The target is a toxin from Paraglaciecola sp. MB-3u-78, possibly a single domain of it: MKYKLHQEAIEDLKEIGRYTLKHHGKNQRNIYLQGINKHFESLADMPLMGRPRNEIKEGYYSSEYKKHVIFYLIQENFIEVLGVLHETMLPERHL

We start from this antibody Fv, numbered sequentially along each chain: VH: EVQLVQSGAEVKEPGSSVKVSCKASGGIFSLYAFSWVRQAPGQGLEWMGVISLLRRTTNYAQKFQGRVTITADESTTTVYMELSSLRSDDTALYYCARLEVLPDNDDSYVAWFDPWGQGTLVTVSS VL: AIRMTQSPSSLSASVGDRVTITCRASQSIGKNLNWYQQKPGKAPKVLIYGADVLQSGVPSRFSGSGSGTDFTLTISRLQPEDFATYYCQQATVDSSSFGGGTKVEIK

Backbone model:
């Protein structure tokens, strides 16, 4: 199964990349972006490994990567990544 | 691509309430947080409070605690700010803004406001 | 609450000048400091976030620096469109506060 990025998720990743490059250097940015891409591929292969989030909106799922939380929808032939957020944005302290 | 469009200007009597709307278009409303900021004529920016739709929380600046209420309606993708017991010094331009939160690779994050609504002038007659 | 002290409150400058605006936080905020530009009759616009990260579409003549309590916004070669009021801000997911603003006027 494939994944697609909502425009907002693309912007999230661009901003994370710019910030990480500036504050932590090129190596850390590349490690993070490669790692989150592999996580997206894993979610696409096993979409139900994420946590259902219907309390936020019907059909939403979430999955953790580092201190980030990935929100996505499961479609027939792909997942749609809606956003990449910091864990403090969630009601739960532990994910 | 996200845009915030606010309701029109209001003229209010002292002691009444005002409810300003902020309609969000584009993006994914349920994942956002929104702040309200006001600016009295010729003055600086003053933060009033925030609603996090994802966290389902609100927080208010101490100065406005008890007078301000921030709510949202997901079906219309609209955030509201209601200020009660209006006084002449509440005359100001009221802005809504989306809170952006960018994760760091540690436990930290950075937050800022982008985009902003166009502002709503609330005039409280004396 | 974290108090943000911005200076100067106003300054006069000519096109081409180097302009420096400072912001001091009442306690350490790391790099969690943002800069906004506001032109008359318009909403504020973010220029810099995280102390020194330039927002997309903002000209490279704008730069930010600092960490902890002391922060600086620099405009390396002032342009006609840069005459505006500038605000620093600290923000978290739960709260925010702004500096008092710096009005940059044509000399």

All the structures and binding effects here are computed estimates, and it would take experiments to confirm them.

## Mutant 1

Introducing heavy-chain Ser108Arg and light-chain Leu54Val is predicted to lower binding. One puts a long, positive side chain in CDR-H3, and the other shortens a hydrophobic residue in CDR-L2. Neither the start nor this mutant has a reliable placement on the target, so contacts cannot tell us why.

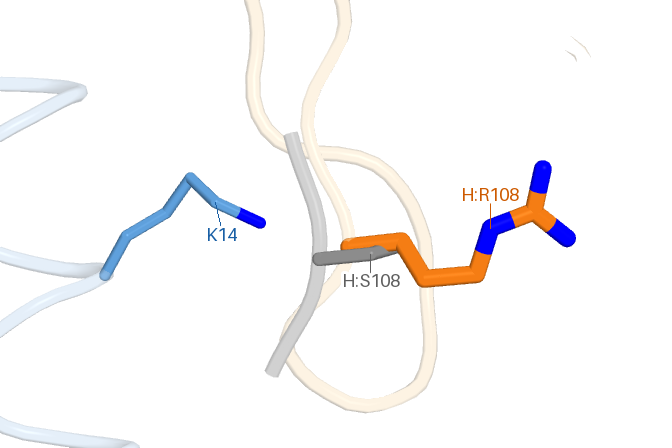
Heavy-chain Ser108Arg near target Lys14, with the old binder laid onto the new pose, the old side chain in gray, the new in orange and the target in blue. Throughout, dashed lines are the polar contacts of just the one model drawn; a bond that most other predictions lack is treated as absent in the text.

## Mutant 2

Predicted binding after heavy-chain Ser52Arg is worse than that of the working design, which is still our starting antibody. This time the arginine goes into CDR-H2, and the binding geometry remains too uncertain to interpret.

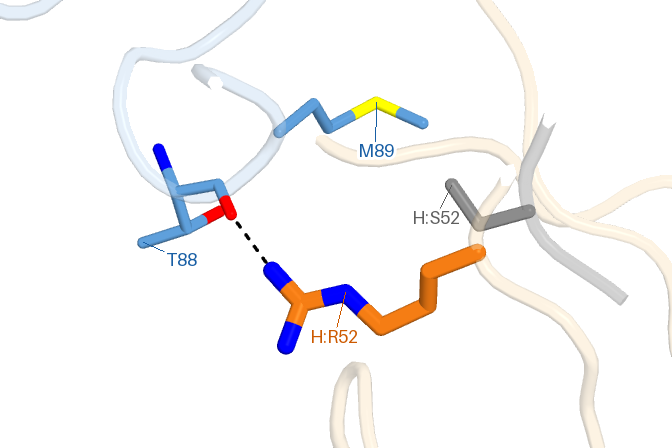
Heavy-chain Ser52Arg with target Thr88 and Met89.

## Mutant 3

Heavy-chain Asp104Glu with light-chain Lys31Tyr: a worse binder, by prediction. We lengthen an acid in CDR-H3 and trade a positive charge for an aromatic ring in CDR-L1. With two mutations and no trustworthy pose, we cannot blame either one.

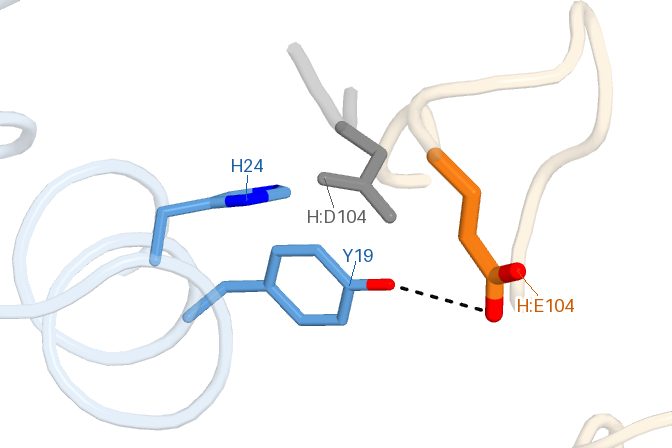
Heavy-chain Asp104Glu with target Tyr19 and His24.

## Mutant 4

With light-chain Val53Ile, the modelled interface is likely worse than the working design's. This adds just one carbon in CDR-L2. The antibody still has no settled position, so the loss goes unexplained.

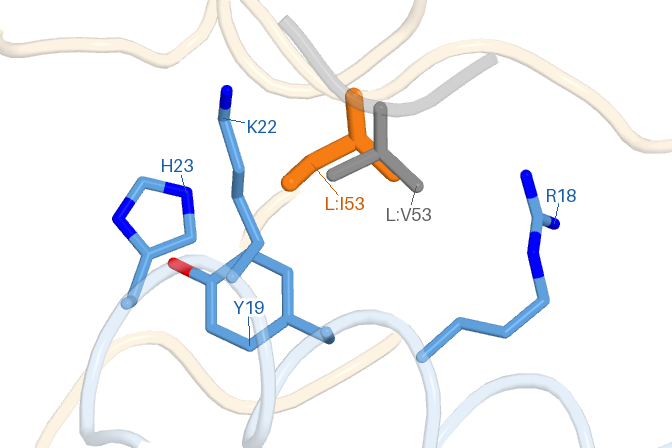
Light-chain Val53Ile with target Arg18, Tyr19, Lys22 and His23.

## Mutant 5

Introducing heavy-chain Ile28Thr and Leu102Val is expected to lower binding. Both remove hydrophobic surface, in CDR-H1 and CDR-H3 respectively. That might leave less to bury against the target, but we have no dependable contacts to check.

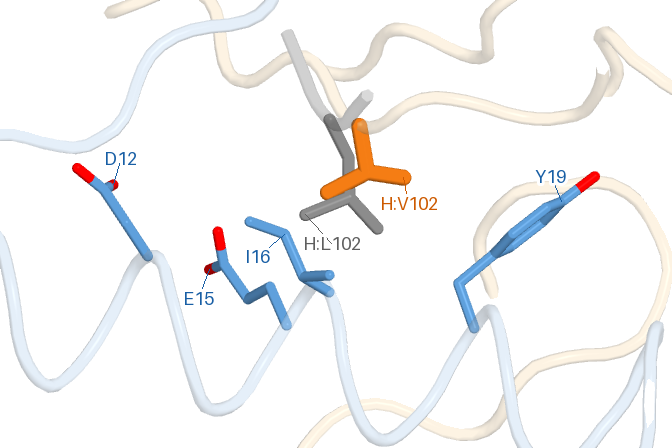
Heavy-chain Leu102Val with target Asp12, Glu15, Ile16 and Tyr19.

## Mutant 6

Computed binding after heavy-chain Glu100Arg is better than that of the working design. Now we have a pose we can read, in which the new CDR-H3 arginine forms salt bridges with target Asp12 and Glu15.

Those two acids sit about a turn apart on one helix. A glutamate facing them would presumably be repelled, so reversing its charge plausibly turns an obstacle into an anchor. This mutant becomes our working design.

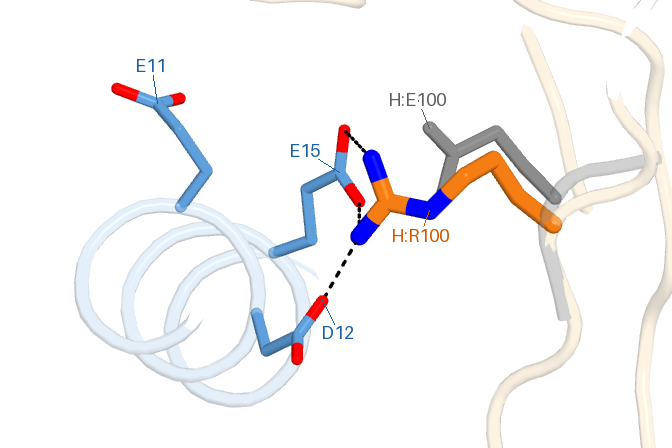
Heavy-chain Glu100Arg with target Glu11, Asp12 and Glu15.

## Mutant 7

Heavy-chain Leu54Val: essentially no change in predicted binding. In CDR-H2, the leucine rests against target Ile56, Phe71, Met89 and Leu90. Valine keeps Phe71 and Met89, gives up the other two and picks up Leu85, while a few contacts shift elsewhere. This hydrophobic patch seems to accept either size, and we stay with leucine.

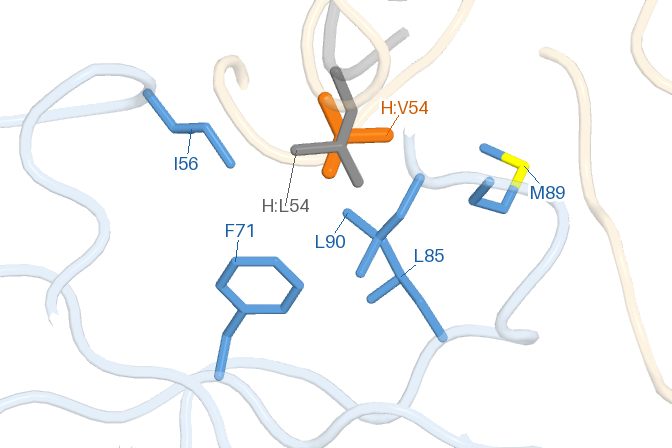
Heavy-chain Leu54Val with target Ile56, Phe71, Leu85, Met89 and Leu90.

## Mutant 8

With heavy-chain Ser30Asn and Arg100Gly, the computed interface is far worse than the working design's. The well-defined pose disappears. Ser30, in CDR-H1, only grazes target Ile56, Lys57 and Tyr60, whereas Arg100 supplies salt bridges that glycine cannot make. Losing the arginine is the likelier cause, although this pair does not isolate it.

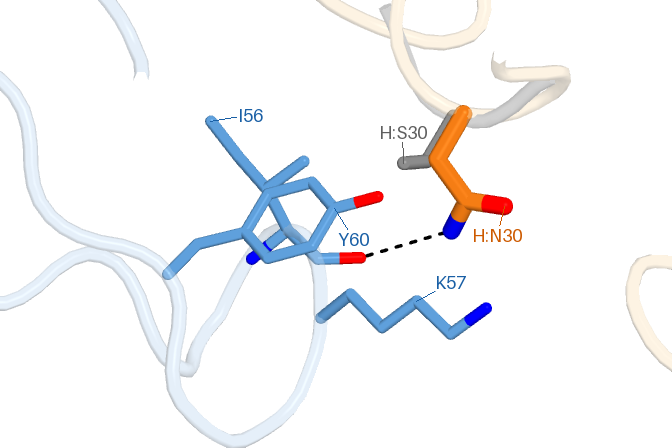
Heavy-chain Ser30Asn with target Ile56, Lys57 and Tyr60.

## Mutant 9

Introducing heavy-chain Asp104Ile and Val110Ile is predicted to raise binding. Both CDR-H3 positions lie against target Tyr19, before and after. The aspartate's hydrogen bonds to target Tyr19 and His24 go, and two isoleucines now meet the ring, perhaps covering it better without the cost of burying a charge.

Elsewhere, heavy-chain Asp114 is no longer close to the like-charged target Glu15, while heavy-chain Val2 loses touch with target Glu8 and light-chain Val53 with target Lys22. We cannot divide the credit, and we carry both mutations forward.

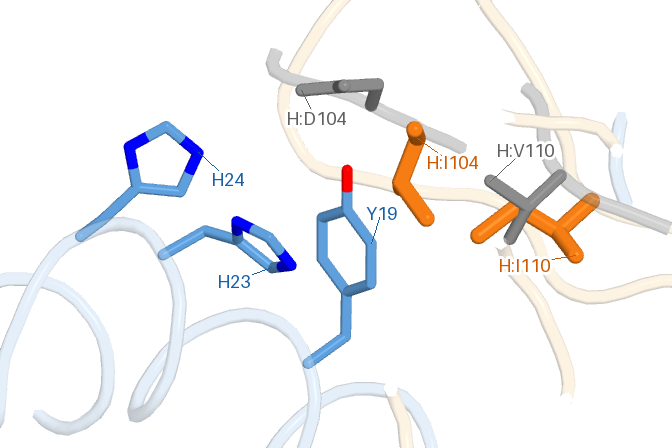
Heavy-chain Asp104Ile and Val110Ile with target Tyr19, His23 and His24.

## Mutant 10

Predicted binding after heavy-chain Arg55Gln and Arg56Pro is on par with that of the working design. These CDR-H2 arginines hydrogen-bond to the target backbone at Thr88 and Glu55 respectively, and the first also leans on target Met89 and Leu90. Glutamine meets target Pro91 instead, and proline makes no lasting contact.

New contacts may compensate: heavy-chain Leu54 reaches target Leu85, and heavy-chain Glu74 pairs with target Lys57. We keep the arginines.

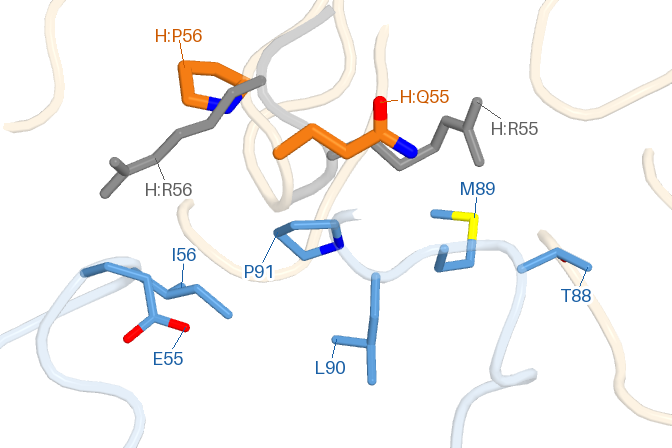
Heavy-chain Arg55Gln and Arg56Pro with target Glu55, Ile56 and Thr88 through Pro91.

## Mutant 11

Heavy-chain Ile110Val with light-chain Lys31Arg: no real change in computed binding. The restored valine has no steady hold on target Tyr19, the arginine lies against target His23 just as lysine does, and light-chain Val53 regains target Lys22. This hints that heavy-chain Ile104 matters more than Ile110, though the second mutation clouds the comparison. Neither mutation is kept.

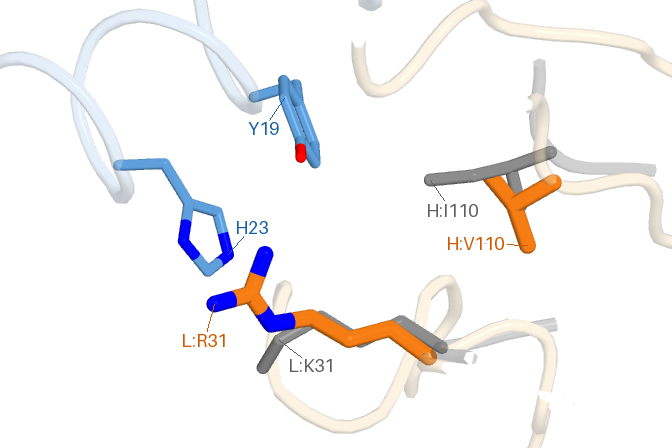
Light-chain Lys31Arg and heavy-chain Ile110Val with target Tyr19 and His23.

## Mutant 12

With heavy-chain Pro103Trp and Ile104Tyr, the predicted interface is likely worse than the working design's. Yet both rings touch more of the target. Tryptophan adds target Lys67 to the proline's partners, His68 and His86, and tyrosine adds target His23 to Tyr19.

So the contacts alone do not explain the result. Perhaps CDR-H3 needs the proline's rigidity, or cannot comfortably fit two adjacent aromatics. We leave both behind.

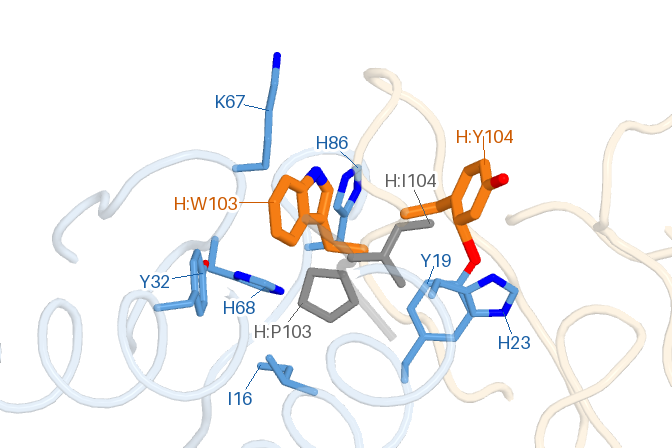
Heavy-chain Pro103Trp and Ile104Tyr with target Ile16, Tyr19, His23, Tyr32, Lys67, His68 and His86.

## Mutant 13

Introducing light-chain Tyr49His is expected to leave binding intact. This framework tyrosine hydrogen-bonds to target Glu15, and so does histidine. One polar ring apparently stands in for the other, and the tyrosine stays.

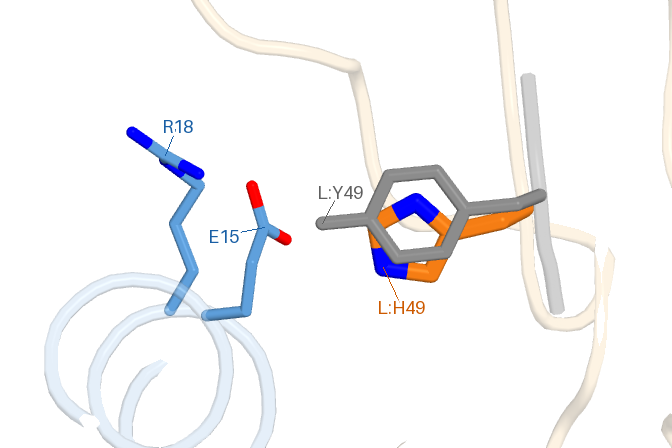
Light-chain Tyr49His with target Glu15 and Arg18.

## Mutant 14

Modelled binding after heavy-chain Trp112Phe is better than that of the working design. The CDR-H3 tryptophan has no consistent target contact, and phenylalanine only brushes target Glu15, so look at what happens around it.

Heavy-chain Pro103 gains target Val84, light-chain Tyr49 hydrogen-bonds to the backbone of target Glu15, and light-chain Gln55 bonds to target Arg18, although heavy-chain Tyr32 loses its bond to target Glu8. The smaller ring may let both chains settle more favorably against the helix. We keep it.

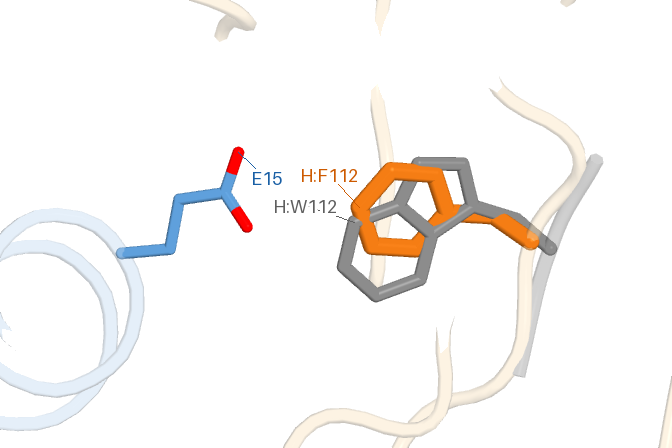
Heavy-chain Trp112Phe with target Glu15.

## Mutant 15

Heavy-chain Tyr32Arg with light-chain Val93Ile: a better binder, by prediction. In CDR-H1, the tyrosine hardly reaches target Glu8, while arginine lies along it and forms salt bridges with both Glu8 and Asp12. In CDR-L3, valine skims target Thr88 and Met89, while isoleucine nestles against Met89.

Heavy-chain Arg98 also gains a salt bridge to target Glu11, and heavy-chain Phe112 settles onto target Glu15, as heavy-chain Tyr109 lets go of target Thr88. Positive charge again seems to suit the acidic helix, but either mutation could contribute. Both go forward.

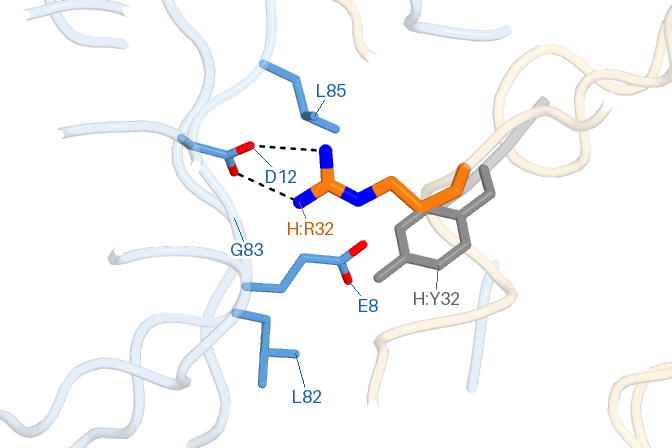
Heavy-chain Tyr32Arg with target Glu8, Asp12, Leu82, Gly83 and Leu85.

## Mutant 16

With heavy-chain Ser30Ile and light-chain Ala91Ser, the computed interface is likely equal to the working design's. Heavy-chain position 30 trades a hydrogen bond to target Tyr60 for nonpolar contact with Ile56 and Tyr60, apparently an even exchange once shifts elsewhere are included. Light-chain position 91, in CDR-L3, has no stable contact either way. We adopt neither.

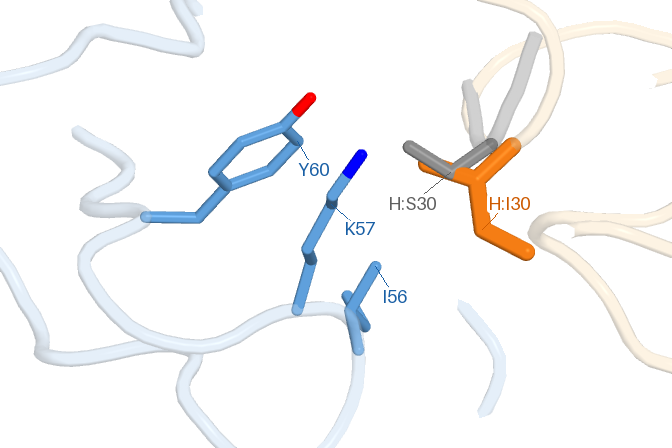
Heavy-chain Ser30Ile with target Ile56, Lys57 and Tyr60.

## Mutant 17

Introducing heavy-chain Asp106Glu is predicted to lower binding. The CDR-H3 aspartate sits against target Lys67, whereas glutamate makes only glancing contact with Lys67 and His86. The charge is unchanged, so the extra length probably spoils the fit. We keep the aspartate.

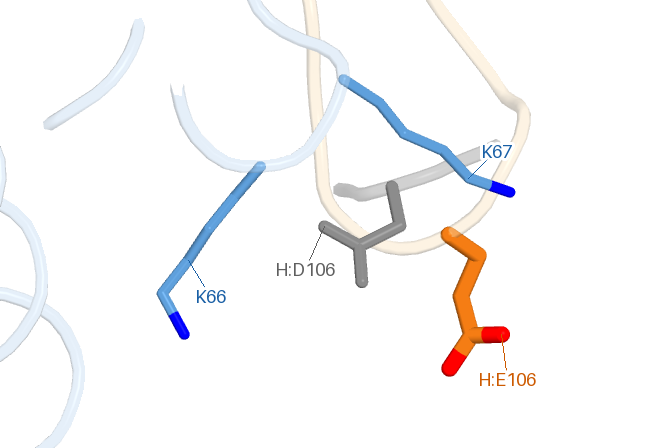
Heavy-chain Asp106Glu with target Lys66 and Lys67.

## What this target wants

The best design is mutant 15, which is predicted to bind far better than the start and has a confidently modelled interface. It carries heavy-chain Tyr32Arg, Glu100Arg, Asp104Ile, Val110Ile and Trp112Phe, plus light-chain Val93Ile.

Here is its sequence: VH: EVQLVQSGAEVKEPGSSVKVSCKASGGIFSLRAFSWVRQAPGQGLEWMGVISLLRRTTNYAQKFQGRVTITADESTTTVYMELSSLRSDDTALYYCARLRVLPINDDSYIAFFDPWGQGTLVTVSS VL: AIRMTQSPSSLSASVGDRVTITCRASQSIGKNLNWYQQKPGKAPKVLIYGADVLQSGVPSRFSGSGSGTDFTLTISRLQPEDFATYYCQQATIDSSSFGGGTKVEIK

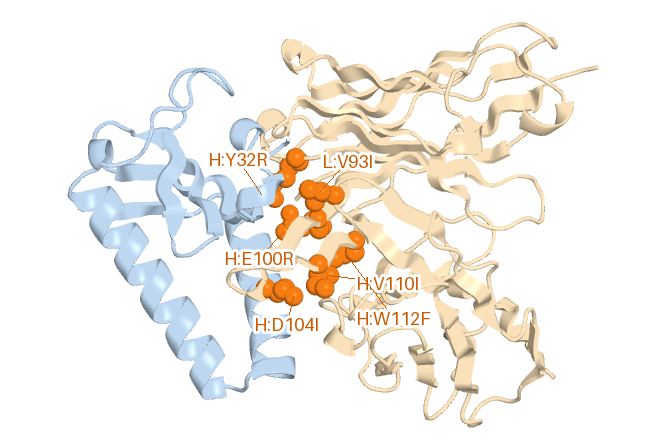
The final complex, with the target in pale blue, the binder in pale orange and the side chains that differ from the start as orange spheres.

Above all, the predictions favor positive charge facing target Glu8, Glu11, Asp12 and Glu15. Heavy-chain Arg100 has the clearest support, and heavy-chain Arg32 and Arg98 join it. Placement matters, since the mutants with arginine at heavy-chain 52 or 108 fare worse.

Around those salt bridges, they favor medium-sized hydrophobic side chains: heavy-chain Ile104 and Ile110 on target Tyr19, leucine or valine at heavy-chain 54 on target Phe71, and light-chain Ile93 on target Met89. Beside target Glu15, they prefer phenylalanine to tryptophan at heavy-chain 112, and accept tyrosine or histidine at light-chain 49.

What they advise against lies mostly in the heavy chain's CDR-H3: an acid at 100 and probably a glycine there too, large aromatics at 103 and 104 together, and a longer acid at 106.